Mutating a minibinder against an acyl-CoA dehydrogenase family protein

The target is an acyl-CoA dehydrogenase family protein from Sphingomonadaceae, possibly a single domain of it.

Target sequence: FTAVQLGGIEGLLTEIRKAMRPAAREDPVQRARFADAVASARTAYLWVRECALRAASQDPDSPAFAQMTRGIVERGGLDMIEAAARITGTYSALDGTRIDKISRDLSLYLRQAGPDYARDCAAQAWLERDPWGPADRLW

Starting binder sequence: MLEAFIAFLPPVLSDDGDDDDDDKIFLAAARLVFEVATGGDVEKAKKDLKKAVSKADPSKVEYVEKFVDALKKQ

The predicted pose of the binder on its target:
């Protein structure tokens, strides 16, 4: 289900970008909010990709990465919904029908197991194992 | 994770292609999964995915229709 959530995150970022009028694009506060939204989407993507690569290589740490990815993507989805509201609320309320639909649909997928529980599972695994290995590094 | 998504990506991602092209295919595929799951604009998402795949390798565009069919069966 992280693939569905990632698709919603990407879709919402796309619609946010399309909805930003020239005044918002010239506003440093709105640009900073957009930059945060971009970072959130990229972060979610990188974790989903990393999770998939480790699963494909049968990495022993793959289950922990899968659990962390669930938490990261759920956090990213919540952050993206908030970003949509803060960036487009005043300027695209009447024109934001797609944003409202994507936000509602994405929020339904974010009501699965809590992201704090998933991150806790990953933390327990990494505290019980030595992911640093002989090189004294996490990865 | 949807079985169709996992089956779709290996055939269409290039192992020696531009990593930027693979990123775009990955994200467009995820968007299509979202639109199918939510009853959204599936035709637009499918068109966008076909465009991304065609840019990397036009011969692989046929996999997109198979992917959509598999998603709808789930």
């Amino acid at each position: 289900f992280t693939a569905v959530q990632l698709g919603g995150i990407e879709g919402l970022l796309t619609e946010i970008r399309k909805a930003m009028r020239p005044a918002a694009r010239e506003d440093p506060v709105q640009r900073a909010r957009f930059a945060d939204a971009v970072a959130s989407a990229r972060t979610a993507y990188l974790w989903v990709r990393e999770c998939a690569l480790r699963a494909a290589s049968q990495d022993p740490d793959s289950p922990a990465f899968a659990q962390m990815t669930r938490g990261i993507v759920e956090r990213g989805g919540l952050d993206m919904i908030e970003a949509a509201a803060r960036i487009t609320g005043t300027y695209s309320a009447l024109d934001g029908t797609r944003i409202d639909k994507i936000s509602r649909d994405l929020s339904l997928y974010l009501r699965q197991a809590g992201p704090d529980y998933a991150r806790d599972c990953a933390a327990q695994a990494w505290l019980e194992r030595d992911p640093w290995g002989p090189a004294d590094r996490l990865w | 994770m949807l079985e169709a998504f996992i089956a779709f990506l290996p055939p269409v991602l290039s192992d020696d292609g531009d990593d930027d092209d693979d990123d775009k295919i990955f994200l467009a595929a995820a968007r299509l999964v979202f639109e199918v799951a939510t009853g959204g604009d599936v035709e637009k998402a499918k068109k966008d995915l076909k465009k991304a795949v065609s840019k990397a390798d036009p011969s692989k565009v046929e996999y997109v229709e198979k992917f959509v069919d598999a998603l709808k069966k789930q």

All structures and outcomes here are computed predictions, and none has been tested by experiment.

1. What happens when the binder's second helix takes two mutations, Arg31 to Thr and Phe34 to Trp? In the starting design, our first reference, Arg31 forms a salt bridge with target Glu10 and lies against Gly11, close to the like charge of Arg98. Phe34 sits among target Val4, Gly7, Gly8, Ile102, Asp105 and Leu106. Prediction: binding is weaker, and the reference stays. Trp34 keeps the same neighbours, but Thr31 only grazes target Gly7. Contacts shift elsewhere too, with binder Asp22 now pairing with target Arg49. Losing the Glu10 salt bridge is a plausible cost, though this mutant cannot separate that from the effect of a larger ring.

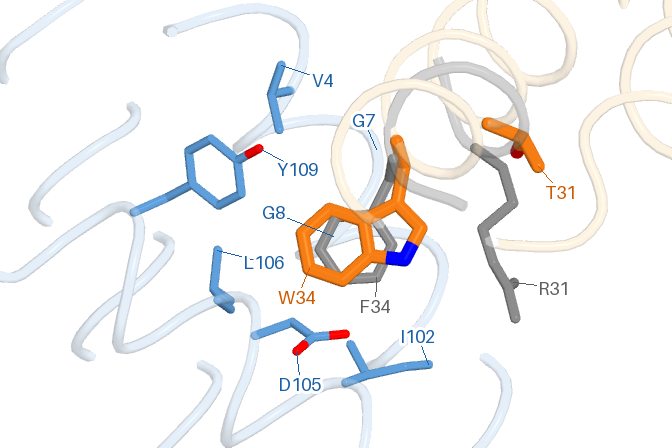
Arg31 to Thr and Phe34 to Trp, with old side chains in gray, new ones in orange, and target residues including Val4, Gly7, Gly8 and Ile102 in blue. Dashes in these pictures mark polar contacts in a single prediction; a bond that most other predictions lack is treated as absent in the text.

2. Further along that helix, binder Ala37 rests against target Val4. How does Ala37 to Lys fare? Prediction: the mutant ranks higher and becomes the reference. Lys37 still touches Val4. Elsewhere, binder Ile6 gains contact with target Ala56, while binder Asp23 loses its salt bridge to target Arg49. The long hydrocarbon stem of lysine may cover Val4 better than a methyl group can, leaving the charged tip in water.

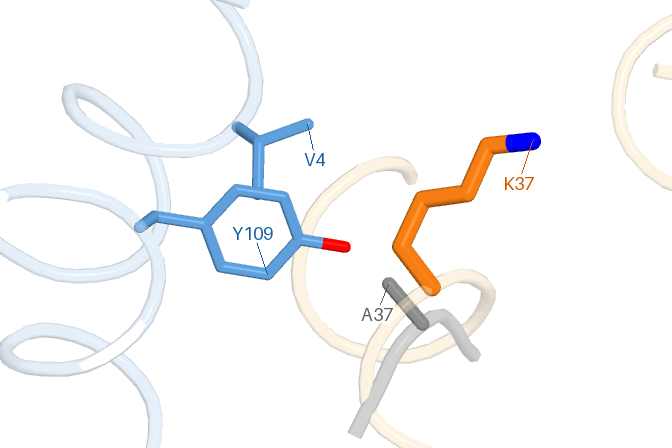
Ala37 to Lys, with target Val4 and Tyr109.

3. Binder Phe26, also in the second helix, reaches target Leu6, Tyr45, Val48, Arg49 and Ala52. What does Phe26 to Ile do? Prediction: binding is improved, and Ile26 joins Lys37 in the reference. The isoleucine touches only Tyr45 and Arg49, but binder Phe5, in the first helix, now lies against target Val48 and Ala52. A likely reading is that the compact, branched side chain makes room for Phe5 to settle there. One residue can give up contacts to the benefit of the whole interface.

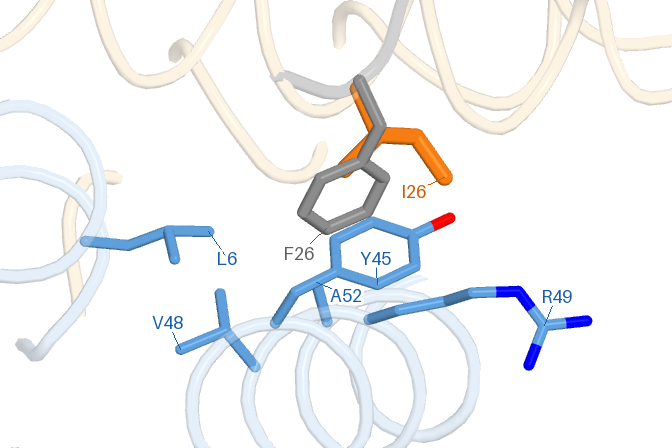
Phe26 to Ile, with target Leu6, Tyr45, Val48, Arg49 and Ala52.

4. In the binder's first helix, Ile6 contacts target Ala55 and Ala56, while Lys73 in the fourth helix has no lasting contact with the target. What comes of combining Ile6 to Val with Lys73 to Asn? Prediction: this mutant is superior by the score, and both mutations are carried forward. Val6 meets the same alanines, and Asn73 stays clear of the target. A shorter hydrophobic side chain may sit comfortably on that shallow surface, but the contacts do not explain the gain, and neither mutation is tested alone.

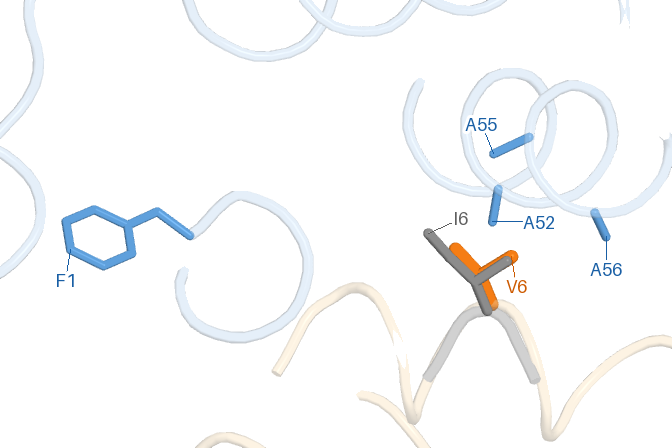
Ile6 to Val, with target Phe1, Ala52, Ala55 and Ala56.

5. Binder Leu71, in the fourth helix, makes no steady contact with the target. Does Leu71 to Val matter? Prediction: binding is essentially unchanged, so the reference keeps its leucine. Val71 is likewise away from the interface, and a new contact between binder Leu27 and target Leu6 brings no evident benefit. Exchanging similar hydrophobic residues here probably leaves the binding face much as it is.

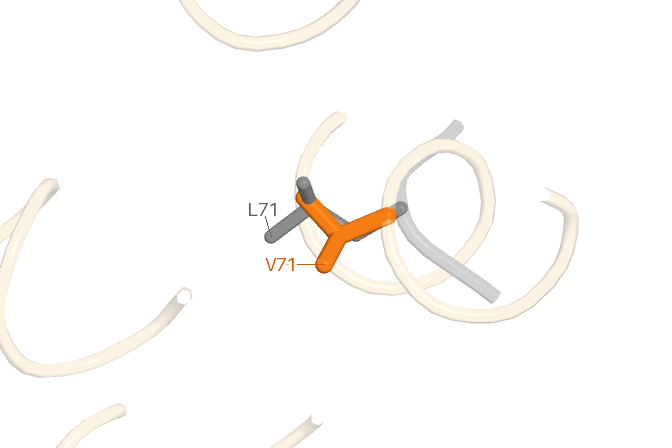
Leu71 to Val, with no target residue near enough to be drawn.

6. Back in the second helix, binder Val33 lies against target Ala3 and Val4. How does Val33 to Met compare? Prediction: the mutant ranks lower and is set aside. Met33 keeps both partners, binder Lys37 adds a backbone hydrogen bond to target Tyr109, and binder Thr38 and Leu27 pick up target Tyr109 and Leu6, respectively. These additions do not account for the drop. Perhaps a long, flexible chain fits this spot less snugly than valine; in any case, more contacts need not mean a better design.

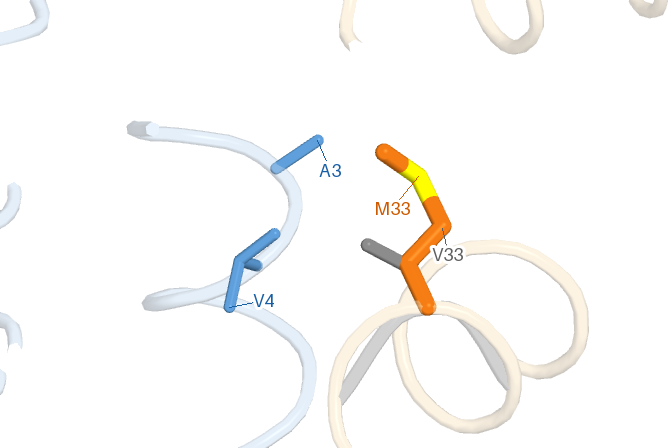
Val33 to Met, with target Ala3 and Val4.

7. Binder Pro10, in the first helix, sits against target Ala56. What is the effect of Pro10 to Thr? Prediction: binding is reduced, and proline stays. Thr10 only brushes Ala56. The proline ring probably offers a nonpolar surface suited to the alanine's methyl group, and its rigidity may help hold this stretch of the binder in place.

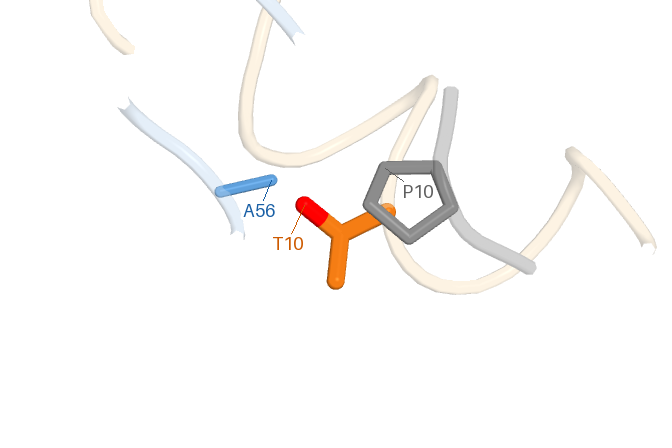
Pro10 to Thr, with target Ala56.

8. Leu13, in a binder loop, just reaches target Leu53, while binder Phe34 occupies its site between target Val4, Gly7, Gly8, Ile102, Asp105 and Leu106. What about Leu13 to Ile together with Phe34 to Tyr? Prediction: the pair is inferior by the score, and neither is kept. Ile13 has no steady partner, Tyr34 retains only the glycines, and binder Thr38 loses its backbone hydrogen bond to target Lys101. The added hydroxyl may keep the ring from seating in a largely nonpolar pocket, although the loop mutation could share the blame.

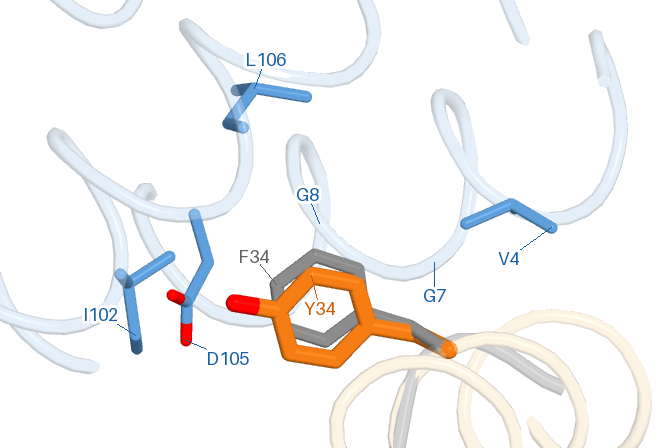
Phe34 to Tyr, with target Val4, Gly7, Gly8, Ile102, Asp105 and Leu106.

9. Binder Glu35, in the second helix, has only a glancing contact with target Arg98. Where does Glu35 to Pro leave us? Prediction: the mutant ranks far lower and is dropped. No reliable bound arrangement emerges, so there are no new contacts to read. Proline lacks the backbone NH needed for helical hydrogen bonding, and it probably distorts the helix right beside Phe34. A residue that contributes little contact can still support a neighbour that contributes much.

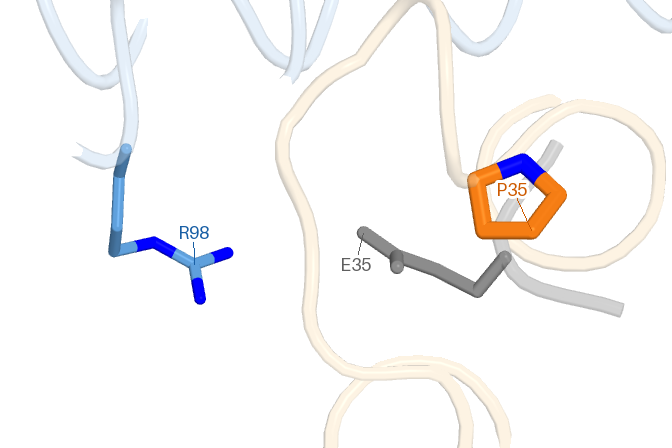
Glu35 to Pro, laid onto the pose of the reference, with target Arg98.

10. Binder Leu13 lightly touches target Leu53, and binder Val33 covers target Ala3 and Val4. What follows from Leu13 to Glu plus Val33 to Ala? Prediction: binding is much weaker, and the reference stands. Glu13 makes no lasting contact, and Ala33 scarcely reaches Val4. The binder's first helix also shifts its hold: Phe5, Val6 and Pro10 lose target Val48, Ala55 and Ala56, respectively, while binder Leu9 gains target Ala52. Alanine may be too small for its place, and a charge in the loop may unsettle the nearby helix, but the two effects cannot be told apart.

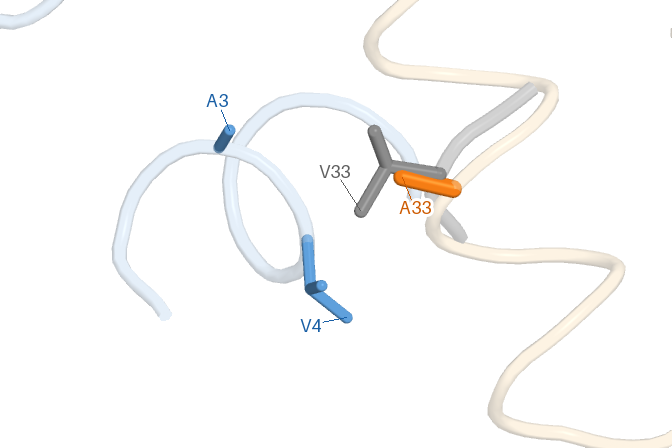
Val33 to Ala, with target Ala3 and Val4.

11. Binder Phe34 lies over target Gly7 and Gly8, bordered by Val4, Ile102, Asp105 and Leu106. What does Phe34 to Leu do on its own? Prediction: binding is greatly reduced, so phenylalanine remains. The mutant cannot be placed on the target with confidence. Glycines have no side chains and leave a hollow on a helix surface, which a flat ring can fill. Leucine is hydrophobic too, but apparently lacks the size and shape for it.

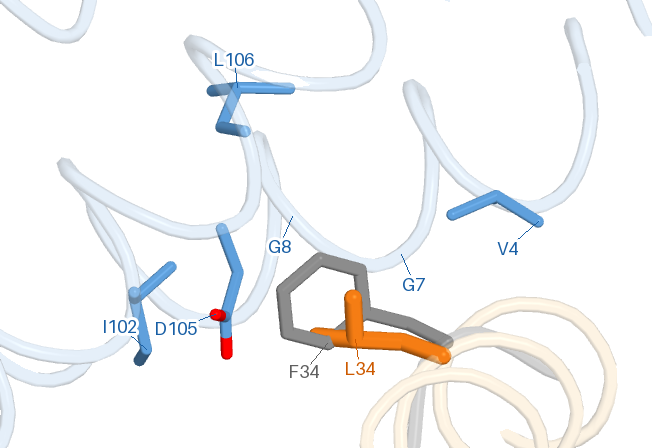
Phe34 to Leu, with target Val4, Gly7, Gly8, Ile102, Asp105 and Leu106.

12. Binder Ile26 rests on target Tyr45 and Arg49. How does its isomer perform, in Ile26 to Leu? Prediction: the mutant is inferior by the score, and isoleucine is retained. Leu26 has the same partners, so the contacts alone give no explanation. Since isoleucine outranks both phenylalanine and leucine here, its branch close to the backbone may matter as well as its modest size.

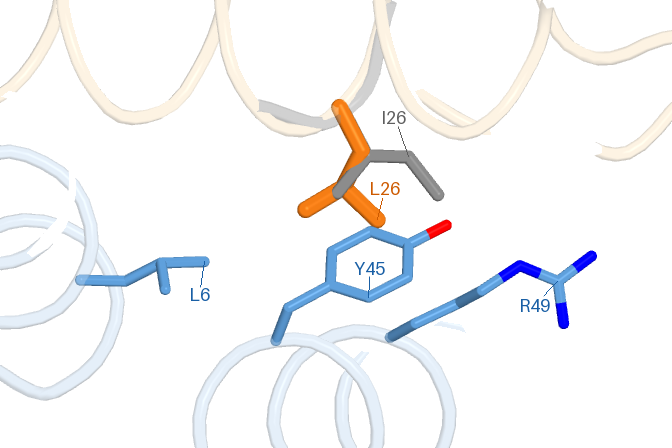
Ile26 to Leu, with target Leu6, Tyr45 and Arg49.

13. Binder Arg31 pairs with target Glu10 and lies along Gly11, with the positive target Arg98 nearby. What is the result of Arg31 to Asn? Prediction: binding is far weaker, and Arg31 stays. Asn31 only skims target Gly7 and Glu10, with no salt bridge. The long, positive arginine seems to gain more from Glu10 and Gly11 than it pays for being near Arg98. That agrees with the threonine in the first mutant, which is also short and uncharged.

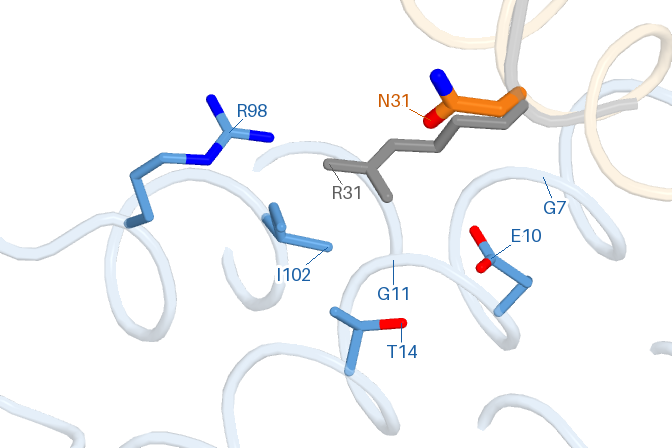
Arg31 to Asn, with target residues including Glu10, Gly11 and Arg98.

14. Early in the second helix, binder Asp19 is in marginal contact with target Arg49, while binder Phe34 fills the pocket at target Gly7 and Gly8. How do Asp19 to Trp and Phe34 to Leu behave together? Prediction: the mutant falls far below the reference and is discarded. The model finds no dependable way to seat it on the target. Leu34 alone has that same effect, so we learn little about Trp19 except that it does not compensate.

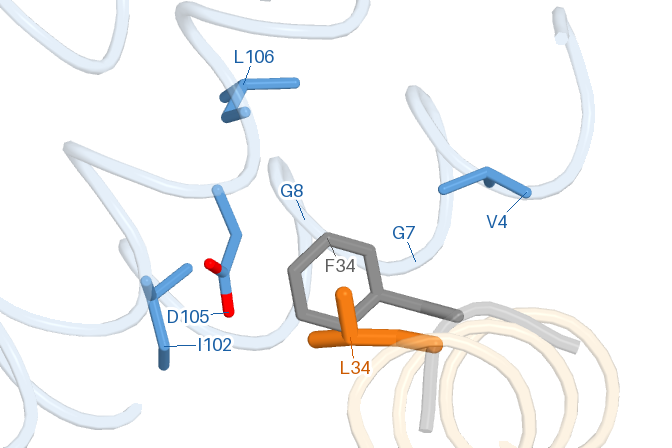
Phe34 to Leu, with target residues including Gly7, Gly8, Ile102 and Leu106.

15. Binder Pro10 meets target Ala56, and binder Phe34 spans the site from target Val4 to Ile102, Asp105 and Leu106. What if Pro10 to Ala accompanies Phe34 to Leu? Prediction: binding is sharply reduced, and neither mutation is adopted. Ala10 hardly touches Ala56, and Leu34 reaches only target Gly7 and Gly8. Binder Phe5 loses target Ala52, and binder Arg31 loses target Gly11. New contacts from binder Met1 to target Val4 and binder Asp22 to target Arg49 do not make up the difference. The poorly filled pocket could explain the drop, leaving the share of Ala10 uncertain.

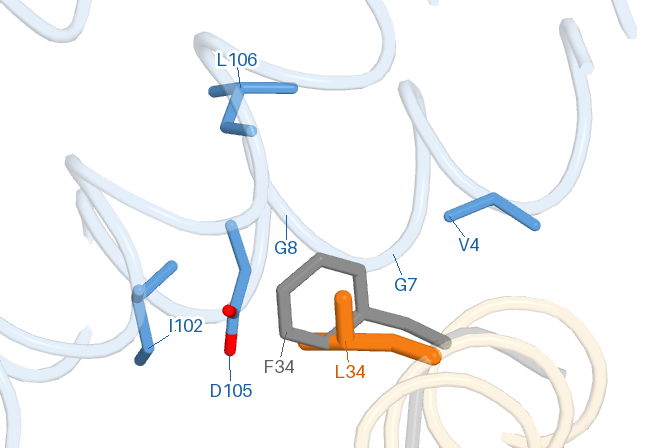
Phe34 to Leu, with target residues including Val4, Gly7, Gly8 and Asp105.

16. Binder Phe34 contacts target Gly7 and Gly8 along with the surrounding Val4, Ile102, Asp105 and Leu106. What does Phe34 to Ile give? Prediction: this mutant ranks much lower, leaving the reference in place. Its position on the target is too uncertain to assign contacts. Like leucine, isoleucine probably cannot reproduce the broad, flat face of the ring. The side chain that suits position 26 does not suit this pocket.

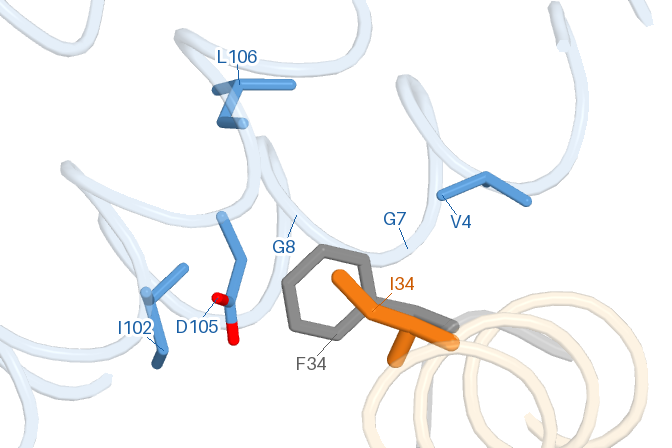
Phe34 to Ile, with target Val4, Gly7, Gly8, Ile102, Asp105 and Leu106.

The best design overall is the fourth mutant, carrying Ile6 to Val, Phe26 to Ile, Ala37 to Lys and Lys73 to Asn. It ranks far higher than the starting design, and its interface is predicted with confidence.

Final binder sequence: MLEAFVAFLPPVLSDDGDDDDDDKIILAAARLVFEVKTGGDVEKAKKDLKKAVSKADPSKVEYVEKFVDALKNQ

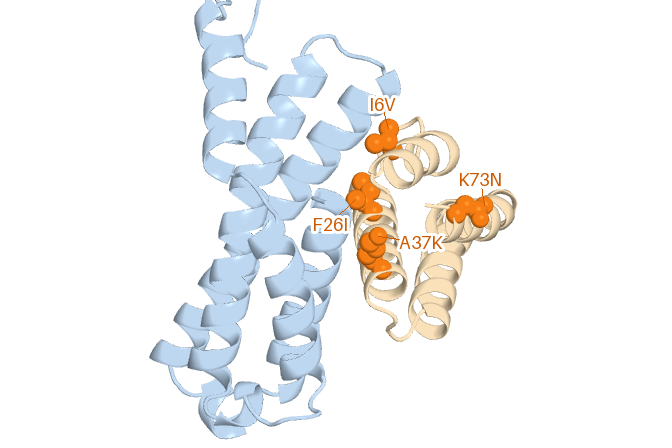
The whole final complex, with the target in pale blue, the binder in pale orange and the side chains that differ from the start as orange spheres.

So what does this target want from a binder? The predictions favor an unbroken second helix that places Phe34 over target Gly7 and Gly8 and gives Arg31 a salt bridge to target Glu10. Around target Val4, they favor a compact hydrophobic residue, Val33, and the longer Lys37. Against target Tyr45 and Arg49 they favor Ile26, which appears to leave room for binder Phe5 on target Val48 and Ala52. Small nonpolar side chains, binder Val6 and Pro10, cover the patch at target Ala55 and Ala56. The modelled interface also includes binder Asp23 on target Arg42 and Tyr45, Leu27 on target Glu10 and Tyr45, Ala30 on target Leu6, and Thr38 on target Lys101 and Asp105, though these binder positions are never varied.

The predictions argue most strongly against leucine or isoleucine at binder position 34, a short neutral residue at 31, and proline at 35. Methionine at 33, threonine at 10, and leucine or phenylalanine at 26 are also disfavored. Tryptophan or tyrosine at 34, alanine at 33 or 10, and substitutions at 13 appear only in lower-ranking double mutants, so the case against each is less certain.